Swapping side chains on an antibody against a DUF5666 protein

The target is a DUF5666 domain-containing protein from a Deltaproteobacteria bacterium: MNLKRTIGTALLALTLVPAYVAAAEDMELKATVVSKGEKEIKVKTKDDEKTILVGSKTKGLENAKEGSKVTIKYTEKEGQLRATEINPR

The starting antibody Fv, numbered sequentially along each chain: VH: EVQLQQSGPELVKPGASVKMSCKASGYTFTDSVMHWVKQKPGQGLEWIGYIVPSIDYTKYNEKFKGKATLTSDKSSSTAYMELSSLTSEDSAVYYCARLGDDFYWGQGTLVTVSA VL: DIVMTQSPATLSVTPGDRVSLSCRASQSIYSQLHWYRQKSHESPRLLIKYASTLESGIPSRFSGSGSGSDFTLSINSVEPEDVGVYYCQNALTYPYTFGSGTKLEIK

Computed backbone of the complex, before any changes:
Amino acid sequence: MNLKRTIGTALLALTLVPAYVAAAEDMELKATVVSKGEKEIKVKTKDDEKTILVGSKTKGLENAKEGSKVTIKYTEKEGQLRATEINPR
Amino acid sequence: EVQLQQSGPELVKPGASVKMSCKASGYTFTDSVMHWVKQKPGQGLEWIGYIVPSIDYTKYNEKFKGKATLTSDKSSSTAYMELSSLTSEDSAVYYCARLGDDFYWGQGTLVTVSA
Amino acid sequence: DIVMTQSPATLSVTPGDRVSLSCRASQSIYSQLHWYRQKSHESPRLLIKYASTLESGIPSRFSGSGSGSDFTLSINSVEPEDVGVYYCQNALTYPYTFGSGTKLEIK
């Protein structure tokens, strides 16, 4: 009784599809808060001022006091920056 | 109690410079932004600029670039504004103010430019 | 620069009148607008922040409305102590420009 061992090599086409990265990870910047509005903050980085959107889902929004130094985690979509987390530094 | 105490009135000649002060108390000076505002007699308010004392960062209304210079001294909790090359158009009351989540105004410094 | 246009320039009223002061921005500032009153020989005082939020210690007869480019300060029953000049201010971005003011007088 011969045991048939044909390893069927269904070569699934491993086209080099770049591995999908899970949801875009937050970027991070260091800044000083210059102004605080209802839906946004303006911050000074070492190079420029940036406008960053904020909302009820922003962790640590209470740390965004005018004049305070912060580290901001954020995402970017269509040229708009949105803070996910604001921490004192 | 938050206070912004400004220096006294100045009578100066055209072409001179003047430096006025705004001493802050009742809050942490480096956790704020200080604005400066001009008001000519009988006229409205003009925004000059701000300073962020924690990082010595300034922003100016383009109209006042070259006219006004904003500085601060963290050790004395004092903001300063210097006006240069004075003309009669510079005769005004000048306010320092916090204009963010907390709103406070100094009492104003009167500058009179007279030949 | 964002130009803030206030109207009317002067408003003469009788105590008890309901009044509305207009402020228009030359472009959208969303709700990033503050209202101040300046009494004679005094510094300005905040009345309304972010278009509609009444400042602590300001009488409830004051209210603010509007968003985008058209804003209104309302005084639902004017009192004699309300005389002064009312300014709106762009709070969206520098230069943080003020309107030219509305002078409120009692007849």
């Amino acid at each position: 009784m011969n045991l048939k061992r044909t390893i069927g090599t269904a070569l699934l086409a491993l086209t080099l599809v770049p591995a999908y990265v899970a949801a875009a990870e937050d970027m991070e910047l260091k800044a000083t808060v210059v102004s605080k509005g209802e839906k946004e903050i303006k911050v000074k980085t070492k190079d420029d001022e940036k406008t960053i959107l904020v909302g009820s889902k922003t962790k640590g929004l209470e740390n965004a006091k005018e004049g305070s130094k912060v580290t901001i985690k954020y995402t970017e979509k269509e040229g708009q920056l949105r803070a996910t987390e604001i921490n004192p530094r | 109690e938050v206070q912004l105490q400004q220096s006294g009135p100045e009578l100066v000649k055209p072409g001179a410079s003047v430096k006025m002060s705004c001493k802050a108390s009742g809050y942490t000076f480096t956790d704020s932004v200080m604005h400066w505002v001009k008001q000519k007699p009988g006229q409205g308010l003009e925004w000059i600029g701000y300073i962020v004392p924690s990082i010595d960062y300034t922003k100016y209304n383009e109209k006042f670039k070259g006219k006004a210079t904003l500085t601060s001294d963290k050790s004395s909790s004092t903001a300063y504004m210097e006006l240069s090359s004075l003309t009669s158009e510079d005769s005004a009351v000048y306010y320092c103010a916090r204009l963010g989540d907390d709103f406070y105004w100094g009492q104003g410094t009167l500058v009179t430019v007279s030949a | 620069d964002i130009v803030m246009t206030q109207s009317p320039a002067t408003l003469s009223v009788t105590p008890g009148d309901r009044v509305s002061l207009s402020c228009r921005a030359s472009q959208s500032i969303y709700s990033q607008l503050h209202w101040y009153r300046q009494k004679s020989h005094e510094s300005p005082r905040l009345l309304i922040k972010y278009a509609s939020t009444l400042e602590s210690g300001i009488p409830s007869r004051f209210s603010g409305s509007g968003s985008g480019s058209d804003f209104t300060l309302s005084i639902n029953s004017v009192e004699p102590e309300d005389v002064g000049v009312y300014y709106c201010q762009n709070a969206l971005t520098y230069p943080y420009t003020f309107g030219s003011g509305t002078k409120l007088e009692i007849k």

Every structure and binding effect here is a computational prediction, not a measurement.

With D to Q at heavy-chain position 31 and Y to R at heavy-chain position 57, is the design a stronger or weaker binder than the starting baseline?

Prediction: Much weaker, with no reliable bound structure. In CDR-H1, D31 only grazes the target, but in CDR-H2, Y57 lies against target K44 and E49 and hydrogen-bonds to E49. Arginine might suit that glutamate, yet it could also repel the lysine.

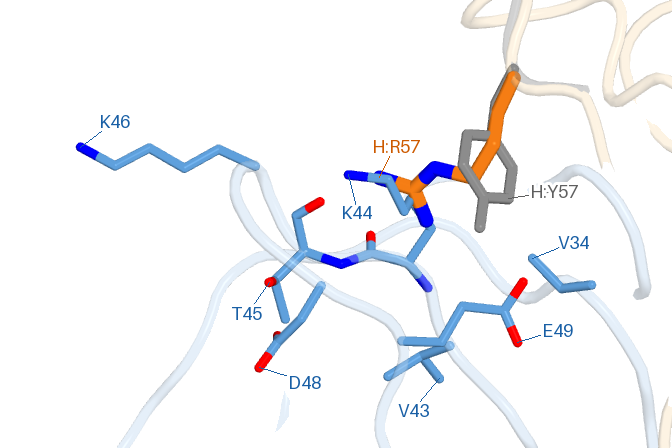
Y to R at heavy-chain position 57, overlaid on the earlier pose near target K44 and E49, with the old side chain gray, the new one orange and target residues blue. Here and below, any dashes link polar atoms that lie close in one sampled model; the text goes by what most predictions agree on, which may be fewer bonds.

What happens to target engagement with K to Y at heavy-chain position 59 and Y to F at light-chain position 94?

Prediction: Probably much stronger engagement. Both old residues merely brush target E49. Now Y59 rests against it, while F94 in CDR-L3 settles onto target V34 and K42. A valine and a lysine's carbon stem plausibly suit a nonpolar ring, though either swap could drive the gain. This pair becomes the baseline.

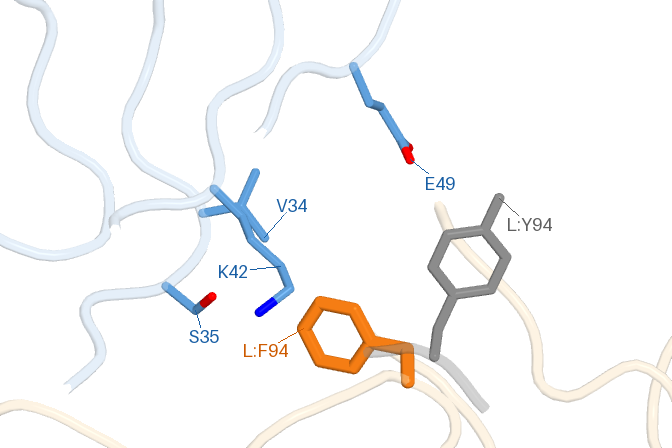
Y to F at light-chain position 94, with target V34, S35, K42 and E49.

Do G to P at heavy-chain position 100 and Y to F at light-chain position 50 weaken or strengthen the grip?

Prediction: They weaken it sharply, leaving the binding mode uncertain. Light-chain Y50 hydrogen-bonds to the backbone of target K36, and phenylalanine lacks its hydroxyl. G100 hardly meets the target, but proline could constrain CDR-H3. The baseline stays.

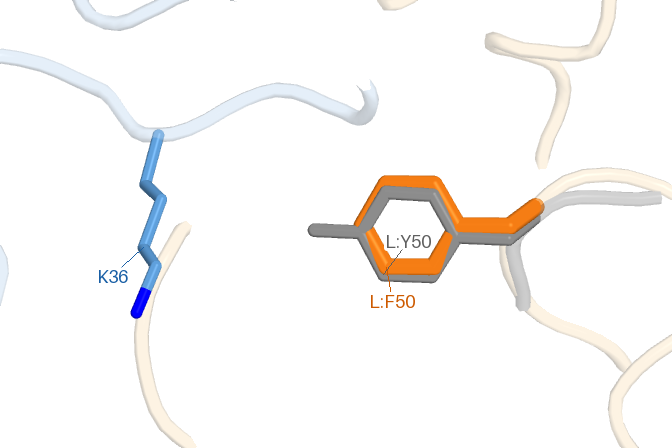
Y to F at light-chain position 50, overlaid on the earlier pose beside target K36.

What's the binding verdict on Y to F at heavy-chain position 57 with Q to Y at light-chain position 32?

Prediction: Unfavorable, with much weaker binding. F57 keeps its contact with target K44 and E49 but loses the hydrogen bond. In CDR-L1, Q32 fits against target G37 and E38 and bonds to the E38 backbone, whereas Y32 touches and bonds to E40 instead. The ring may be too large for the original spot. Neither swap is kept.

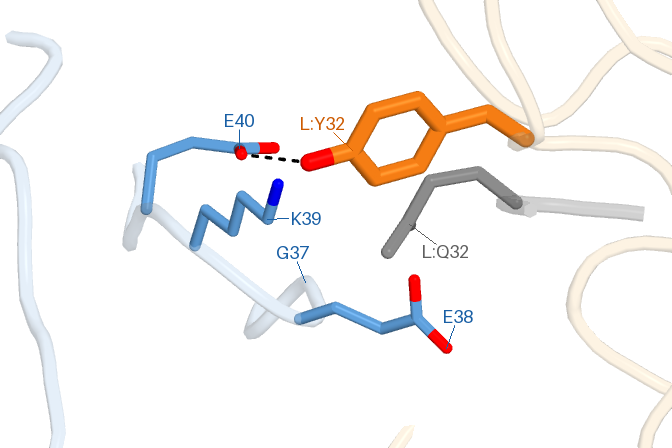
Q to Y at light-chain position 32, with target G37 through E40.

Is the binder stronger or weaker with heavy-chain swaps S to G at position 32, Y to F at 50 and Y to S at 57, plus light-chain Y to F at 30?

Prediction: Far weaker, and no convincing complex forms. Heavy-chain S32 and light-chain Y30 have only glancing contacts, while heavy-chain Y50 covers target V34. Serine at 57 gives up the ring spanning target K44 and E49, a plausible cost among four inseparable changes.

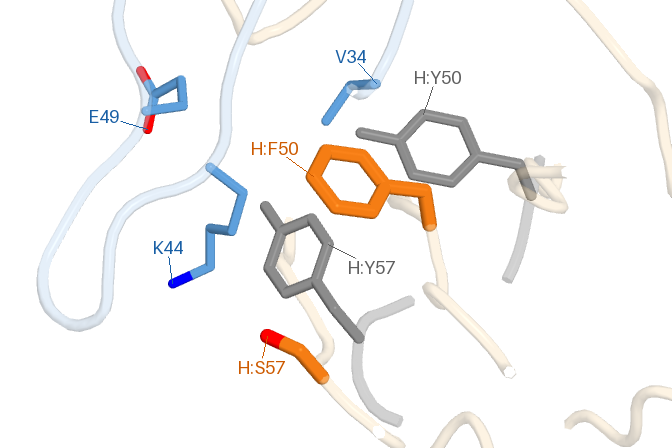
Y to S at heavy-chain position 57 and Y to F at heavy-chain position 50, with target V34, K44 and E49.

How does engagement respond to I to T at heavy-chain position 55 and Y to W at light-chain position 50?

Prediction: Probably much weaker engagement, with no dependable placement. I55 leans on target T32 and K44, and threonine offers them less nonpolar surface. Tryptophan is bulkier than Y50 and may not reproduce its bond to the target K36 backbone. Both are dropped.

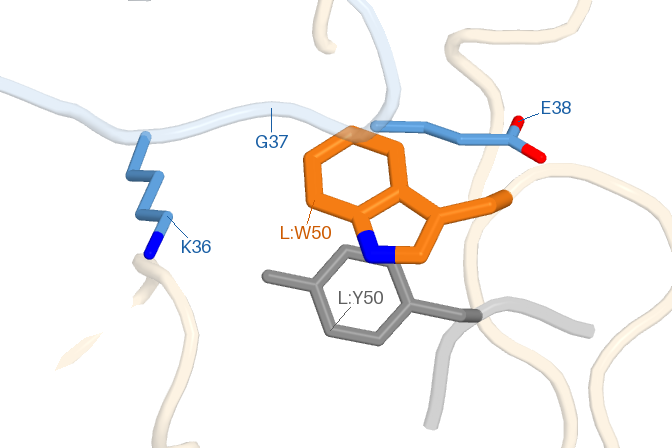
Y to W at light-chain position 50, with target K36, G37 and E38.

Do G to H at heavy-chain position 100 and Q to Y at light-chain position 32 loosen or tighten the hold?

Prediction: They loosen it greatly, and the docking is unresolved. Histidine adds bulk where glycine skims target E66, and tyrosine again replaces the glutamine bonded to the target E38 backbone. Crowding at either site could be responsible.

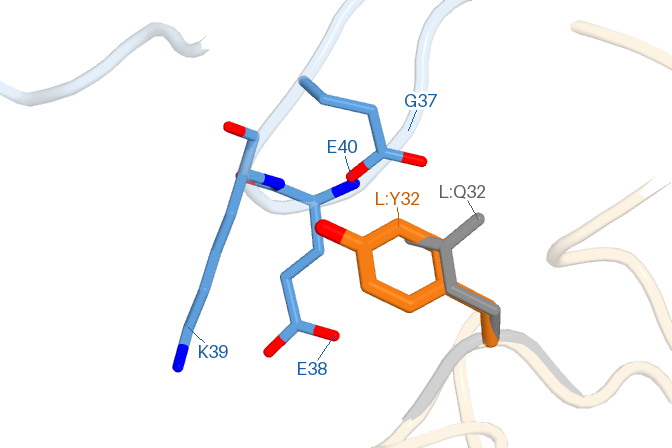
Q to Y at light-chain position 32, overlaid on the earlier pose by target G37 through E40.

What's the verdict on Y to E at heavy-chain position 57 with S to R at light-chain position 31?

Prediction: Unfavorable, with much weaker binding and no trustworthy structure. Glutamate replaces a ring with a negative charge beside target E49. S31 bonds to target E38 through its own backbone, and a long arginine could disturb that close approach despite its complementary charge.

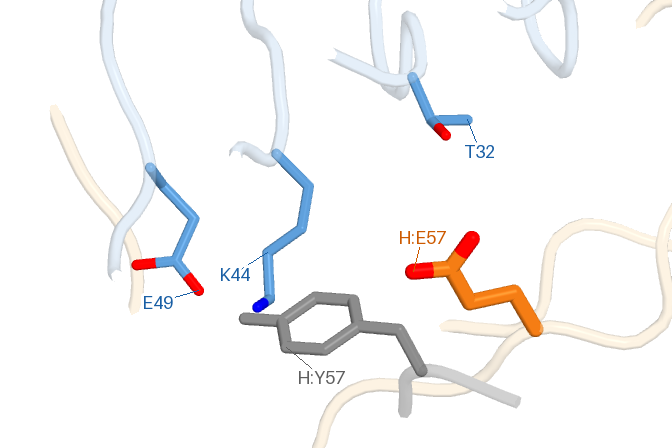
Y to E at heavy-chain position 57, with target T32, K44 and E49.

Do heavy-chain Y to D at position 50, S to R at 54 and Y to F at 59, plus light-chain Y to I at 50, make a stronger or weaker binder?

Prediction: Much weaker, without a settled arrangement. Aspartate brings charge to the contact with target V34, and R54 could repel target K69. F59 keeps the ring that meets target E49, but light-chain I50 removes the tyrosine bonded to target K36. No single cause stands out.

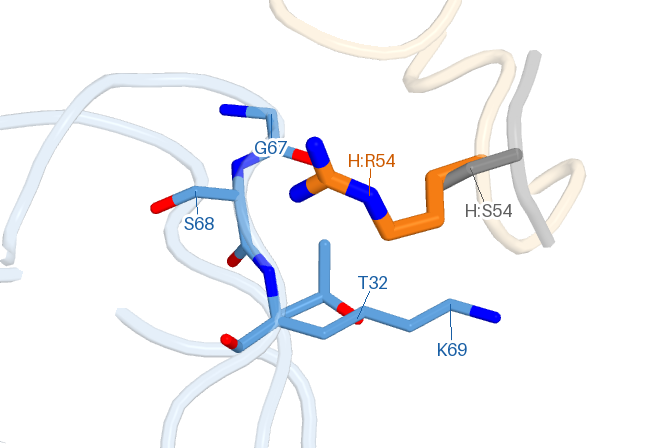
S to R at heavy-chain position 54, overlaid on the earlier pose near target T32, G67 and K69.

What follows for engagement from two heavy-chain swaps, D to F at position 31 and I to T at 55?

Prediction: Probably far weaker engagement, with the complex poorly defined. D31 sits at the fringe, by target E66 and G67. This second appearance of T55 hints that target T32 and K44 prefer isoleucine, although the swap is never tested alone.

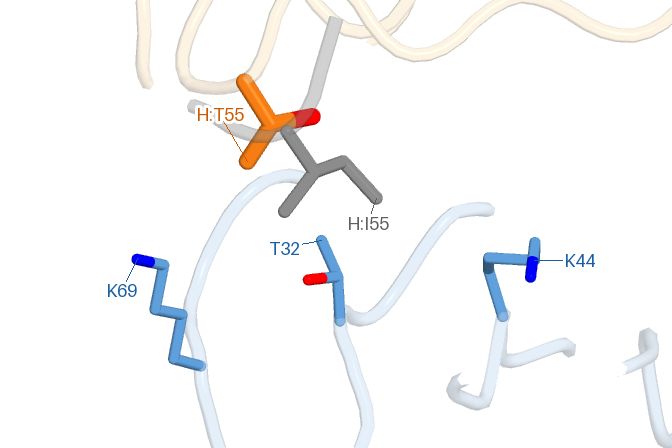
I to T at heavy-chain position 55, with target T32, K44 and K69.

Do heavy-chain S to N at position 32 and L to H at 99 weaken or strengthen the grip?

Prediction: They weaken it severely, and no credible fit emerges. Both original residues only skim target E66, with S32 also near G67. Such faint contacts do not explain the loss.

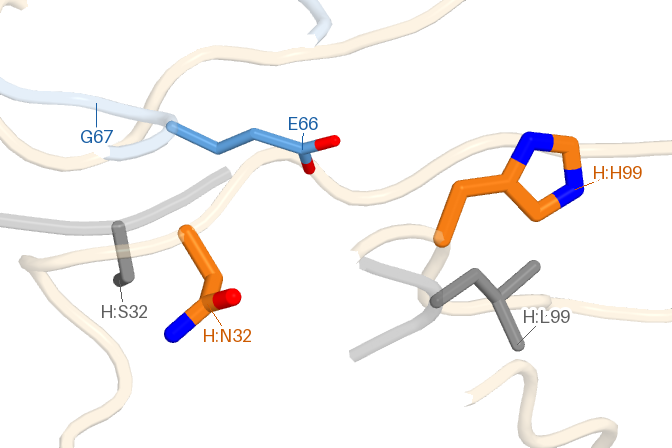
S to N at heavy-chain position 32 and L to H at heavy-chain position 99, with target E66 and G67.

What's the binding verdict on Y to R at heavy-chain position 57 with S to K at light-chain position 31?

Prediction: Unfavorable, with far weaker binding and an uncertain orientation. The swaps replace the ring on target K44 and E49 and the small residue bonded to target E38. Positive charge near a glutamate seems insufficient, perhaps because shape matters more at these sites.

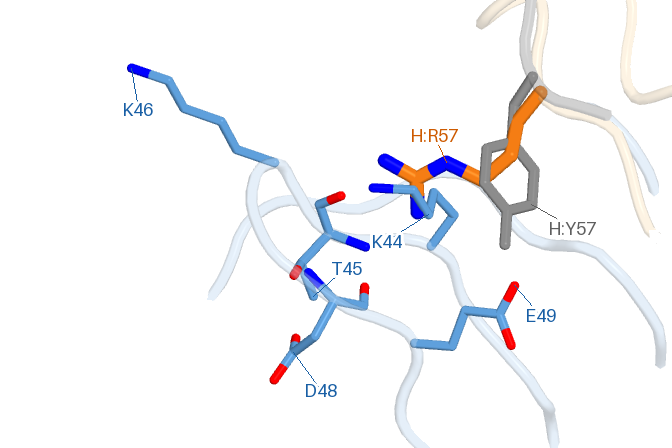
Y to R at heavy-chain position 57, overlaid on the earlier pose near target K44 and E49.

Is a variant with D to N at heavy-chain position 101 and S to Y at light-chain position 31 stronger or weaker than the baseline?

Prediction: Much weaker. In CDR-H3, D101 presses against target E66 and bonds to its backbone despite their like charges. The variant shifts position: N101 makes a backbone bond to target K36, Y31 finds no steady partner, and heavy-chain I55 leaves target T32 and K44. Any relief from repulsion appears outweighed by lost fit.

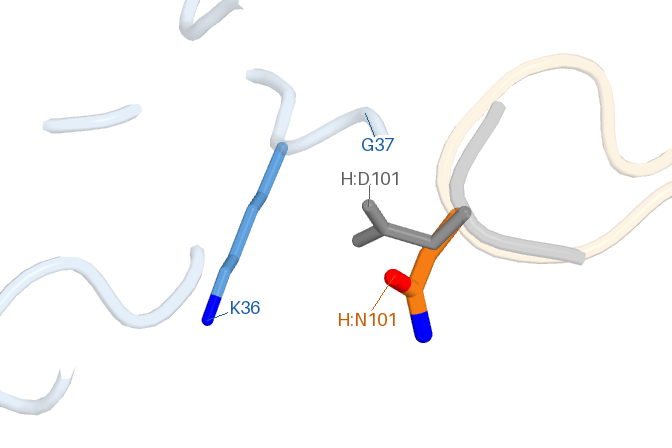
D to N at heavy-chain position 101, with the old binder overlaid on the new pose near target K36 and G37.

How does engagement change with heavy-chain D to E at position 31, I to Y at 55 and L to N at 99, plus light-chain F to L at 94?

Prediction: Probably much weaker engagement, with no clear binding mode. D31 and L99 are peripheral. Y55 may crowd target T32 and K44, while L94 gives up the ring on target V34 and K42. The baseline is unchanged.

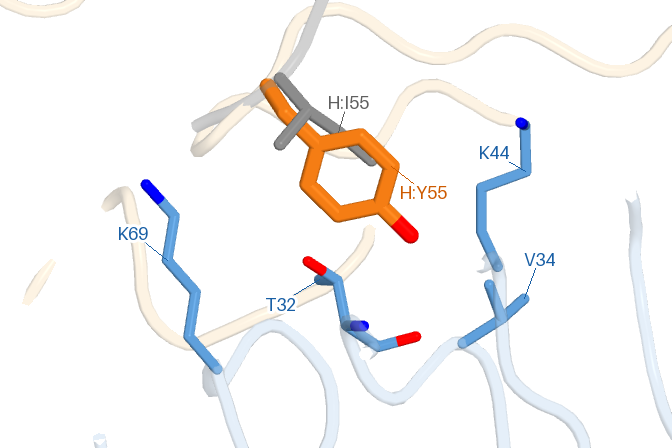
I to Y at heavy-chain position 55, overlaid on the earlier pose among target T32, V34, K44 and K69.

Do heavy-chain Y to L at position 50, V to L at 52 and Y to K at 59, plus light-chain L to Q at 92, loosen or tighten the grip?

Prediction: They tighten it. L50 keeps the nonpolar contact with target V34, L52 extends onto target T32, and the restored K59 trades simple contact with target E49 for a salt bridge. Q92 loses leucine's backbone bond to target K42. The heavy-chain contacts may outweigh that loss, and all four swaps enter the baseline.

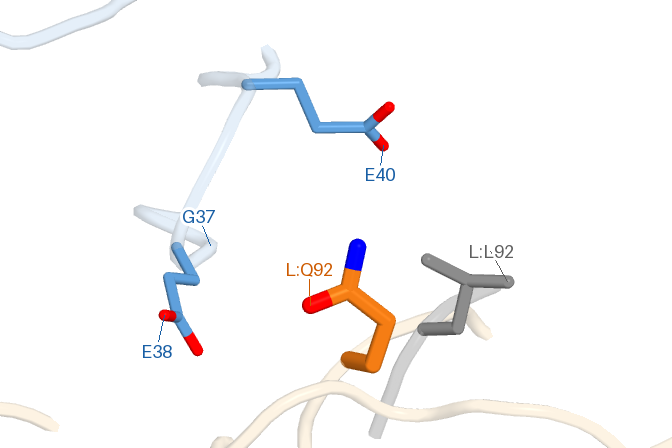
L to Q at light-chain position 92, with target G37, E38 and E40.

What's the verdict on Y to F at heavy-chain position 57 with Q to K at light-chain position 92?

Prediction: Favorable, with stronger binding. F57 gives up the hydrogen bond to target E49 but lies across V34, K44 and E49. K92 recovers the backbone bond to target K42 that Q92 lacks. The hydroxyl at 57 thus looks dispensable here, so the loss in the earlier F57 step may reflect light-chain Y32 or the different surroundings. Both swaps carry forward.

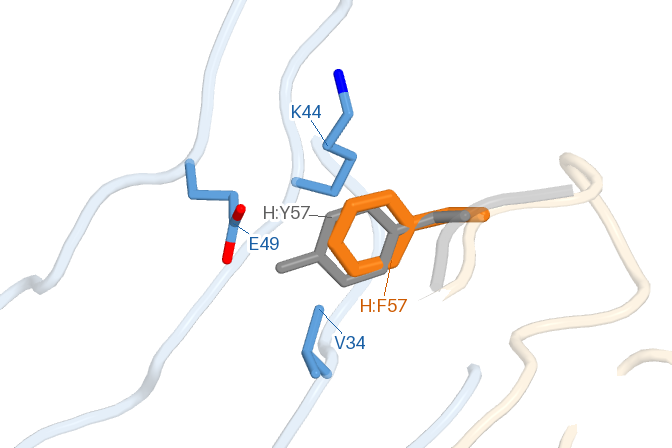
Y to F at heavy-chain position 57, with target V34, K44 and E49.

Do S to N at heavy-chain position 32 and Y to E at light-chain position 30 give a stronger or weaker binder?

Prediction: Weaker. N32 stays marginal, like the serine. Y30 rests on target E38 and K39, whereas E30 only grazes K39. Losing that broad contact may cost more than a new salt bridge between light-chain K92 and target E40 returns. The baseline holds.

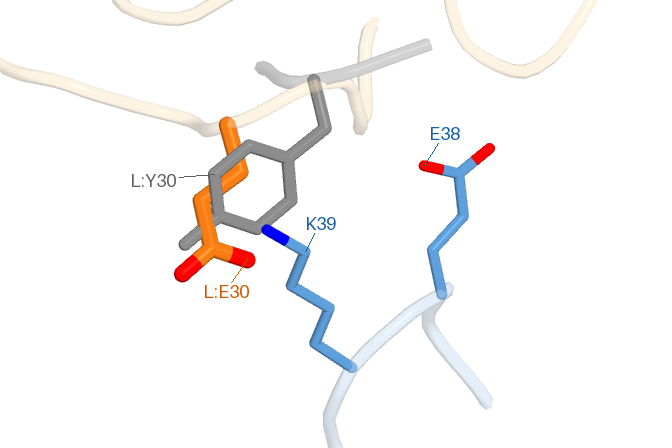
Y to E at light-chain position 30, with target E38 and K39.

What do T to R at heavy-chain position 30 and Q to D at light-chain position 32 mean for engagement?

Prediction: Probably stronger engagement. T30 brushes target G67, and R30 has no lasting contact. D32 retains glutamine's fit against target G37 and E38 and its bond to the E38 backbone, despite the neighboring like charge. Heavy-chain V33 gains contact with target V34 and a backbone bond to E66, so the benefit may be indirect. Both swaps are kept.

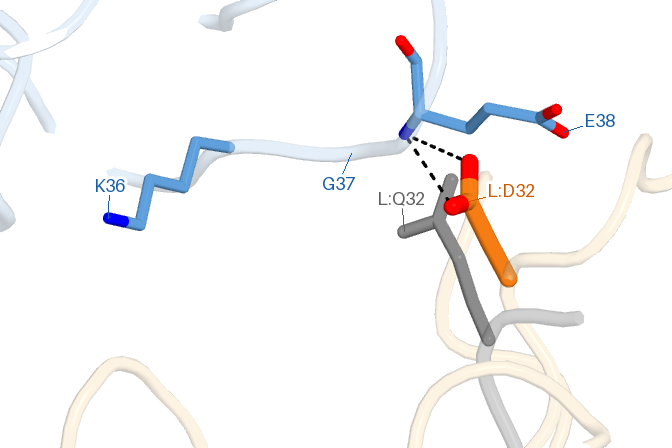
Q to D at light-chain position 32, with target K36, G37 and E38.

That baseline is the best design overall, predicted to bind far better than the start: VH: EVQLQQSGPELVKPGASVKMSCKASGYTFRDSVMHWVKQKPGQGLEWIGLILPSIDFTKYNEKFKGKATLTSDKSSSTAYMELSSLTSEDSAVYYCARLGDDFYWGQGTLVTVSA VL: DIVMTQSPATLSVTPGDRVSLSCRASQSIYSDLHWYRQKSHESPRLLIKYASTLESGIPSRFSGSGSGSDFTLSINSVEPEDVGVYYCQNAKTFPYTFGSGTKLEIK

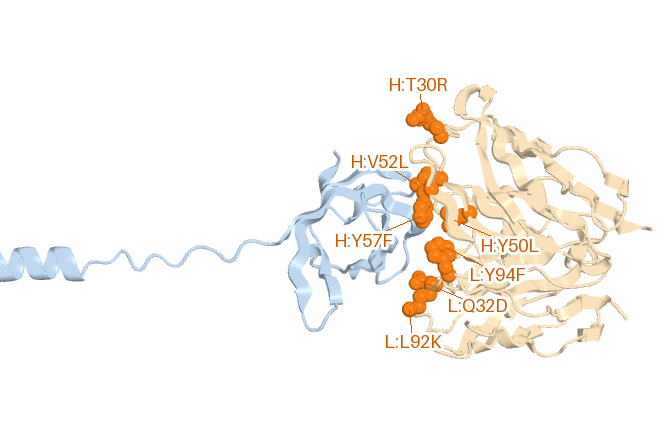
The final complex, with the target pale blue, the binder pale orange and side chains that differ from the start as orange spheres.

The predictions favor nonpolar cover for the target's strands, though every step combines swaps, so individual preferences are inferred. Heavy-chain V33, L50 and F57 and light-chain F94 surround target V34, while heavy-chain I55 covers T32 and K44. An uncharged ring suits position 57. Salt bridges complete the modelled interface: heavy-chain K59 with target E49, heavy-chain D101 with K36, and light-chain K92 with E40.

The target's loops appear to want close fits and backbone hydrogen bonds, from heavy-chain V33 and D101 at E66 and from compact light-chain S31 and D32 at E38. Light-chain Y30 adds a ring against target E38 and K39.

The predictions argue against charged or tiny residues at heavy-chain 57, threonine or tyrosine at heavy-chain 55, bulky residues at light-chain 31 and 32, and replacing light-chain Y50. Charge alone is a poor guide, since the best design keeps two aspartates beside target glutamates, each bonded to the backbone.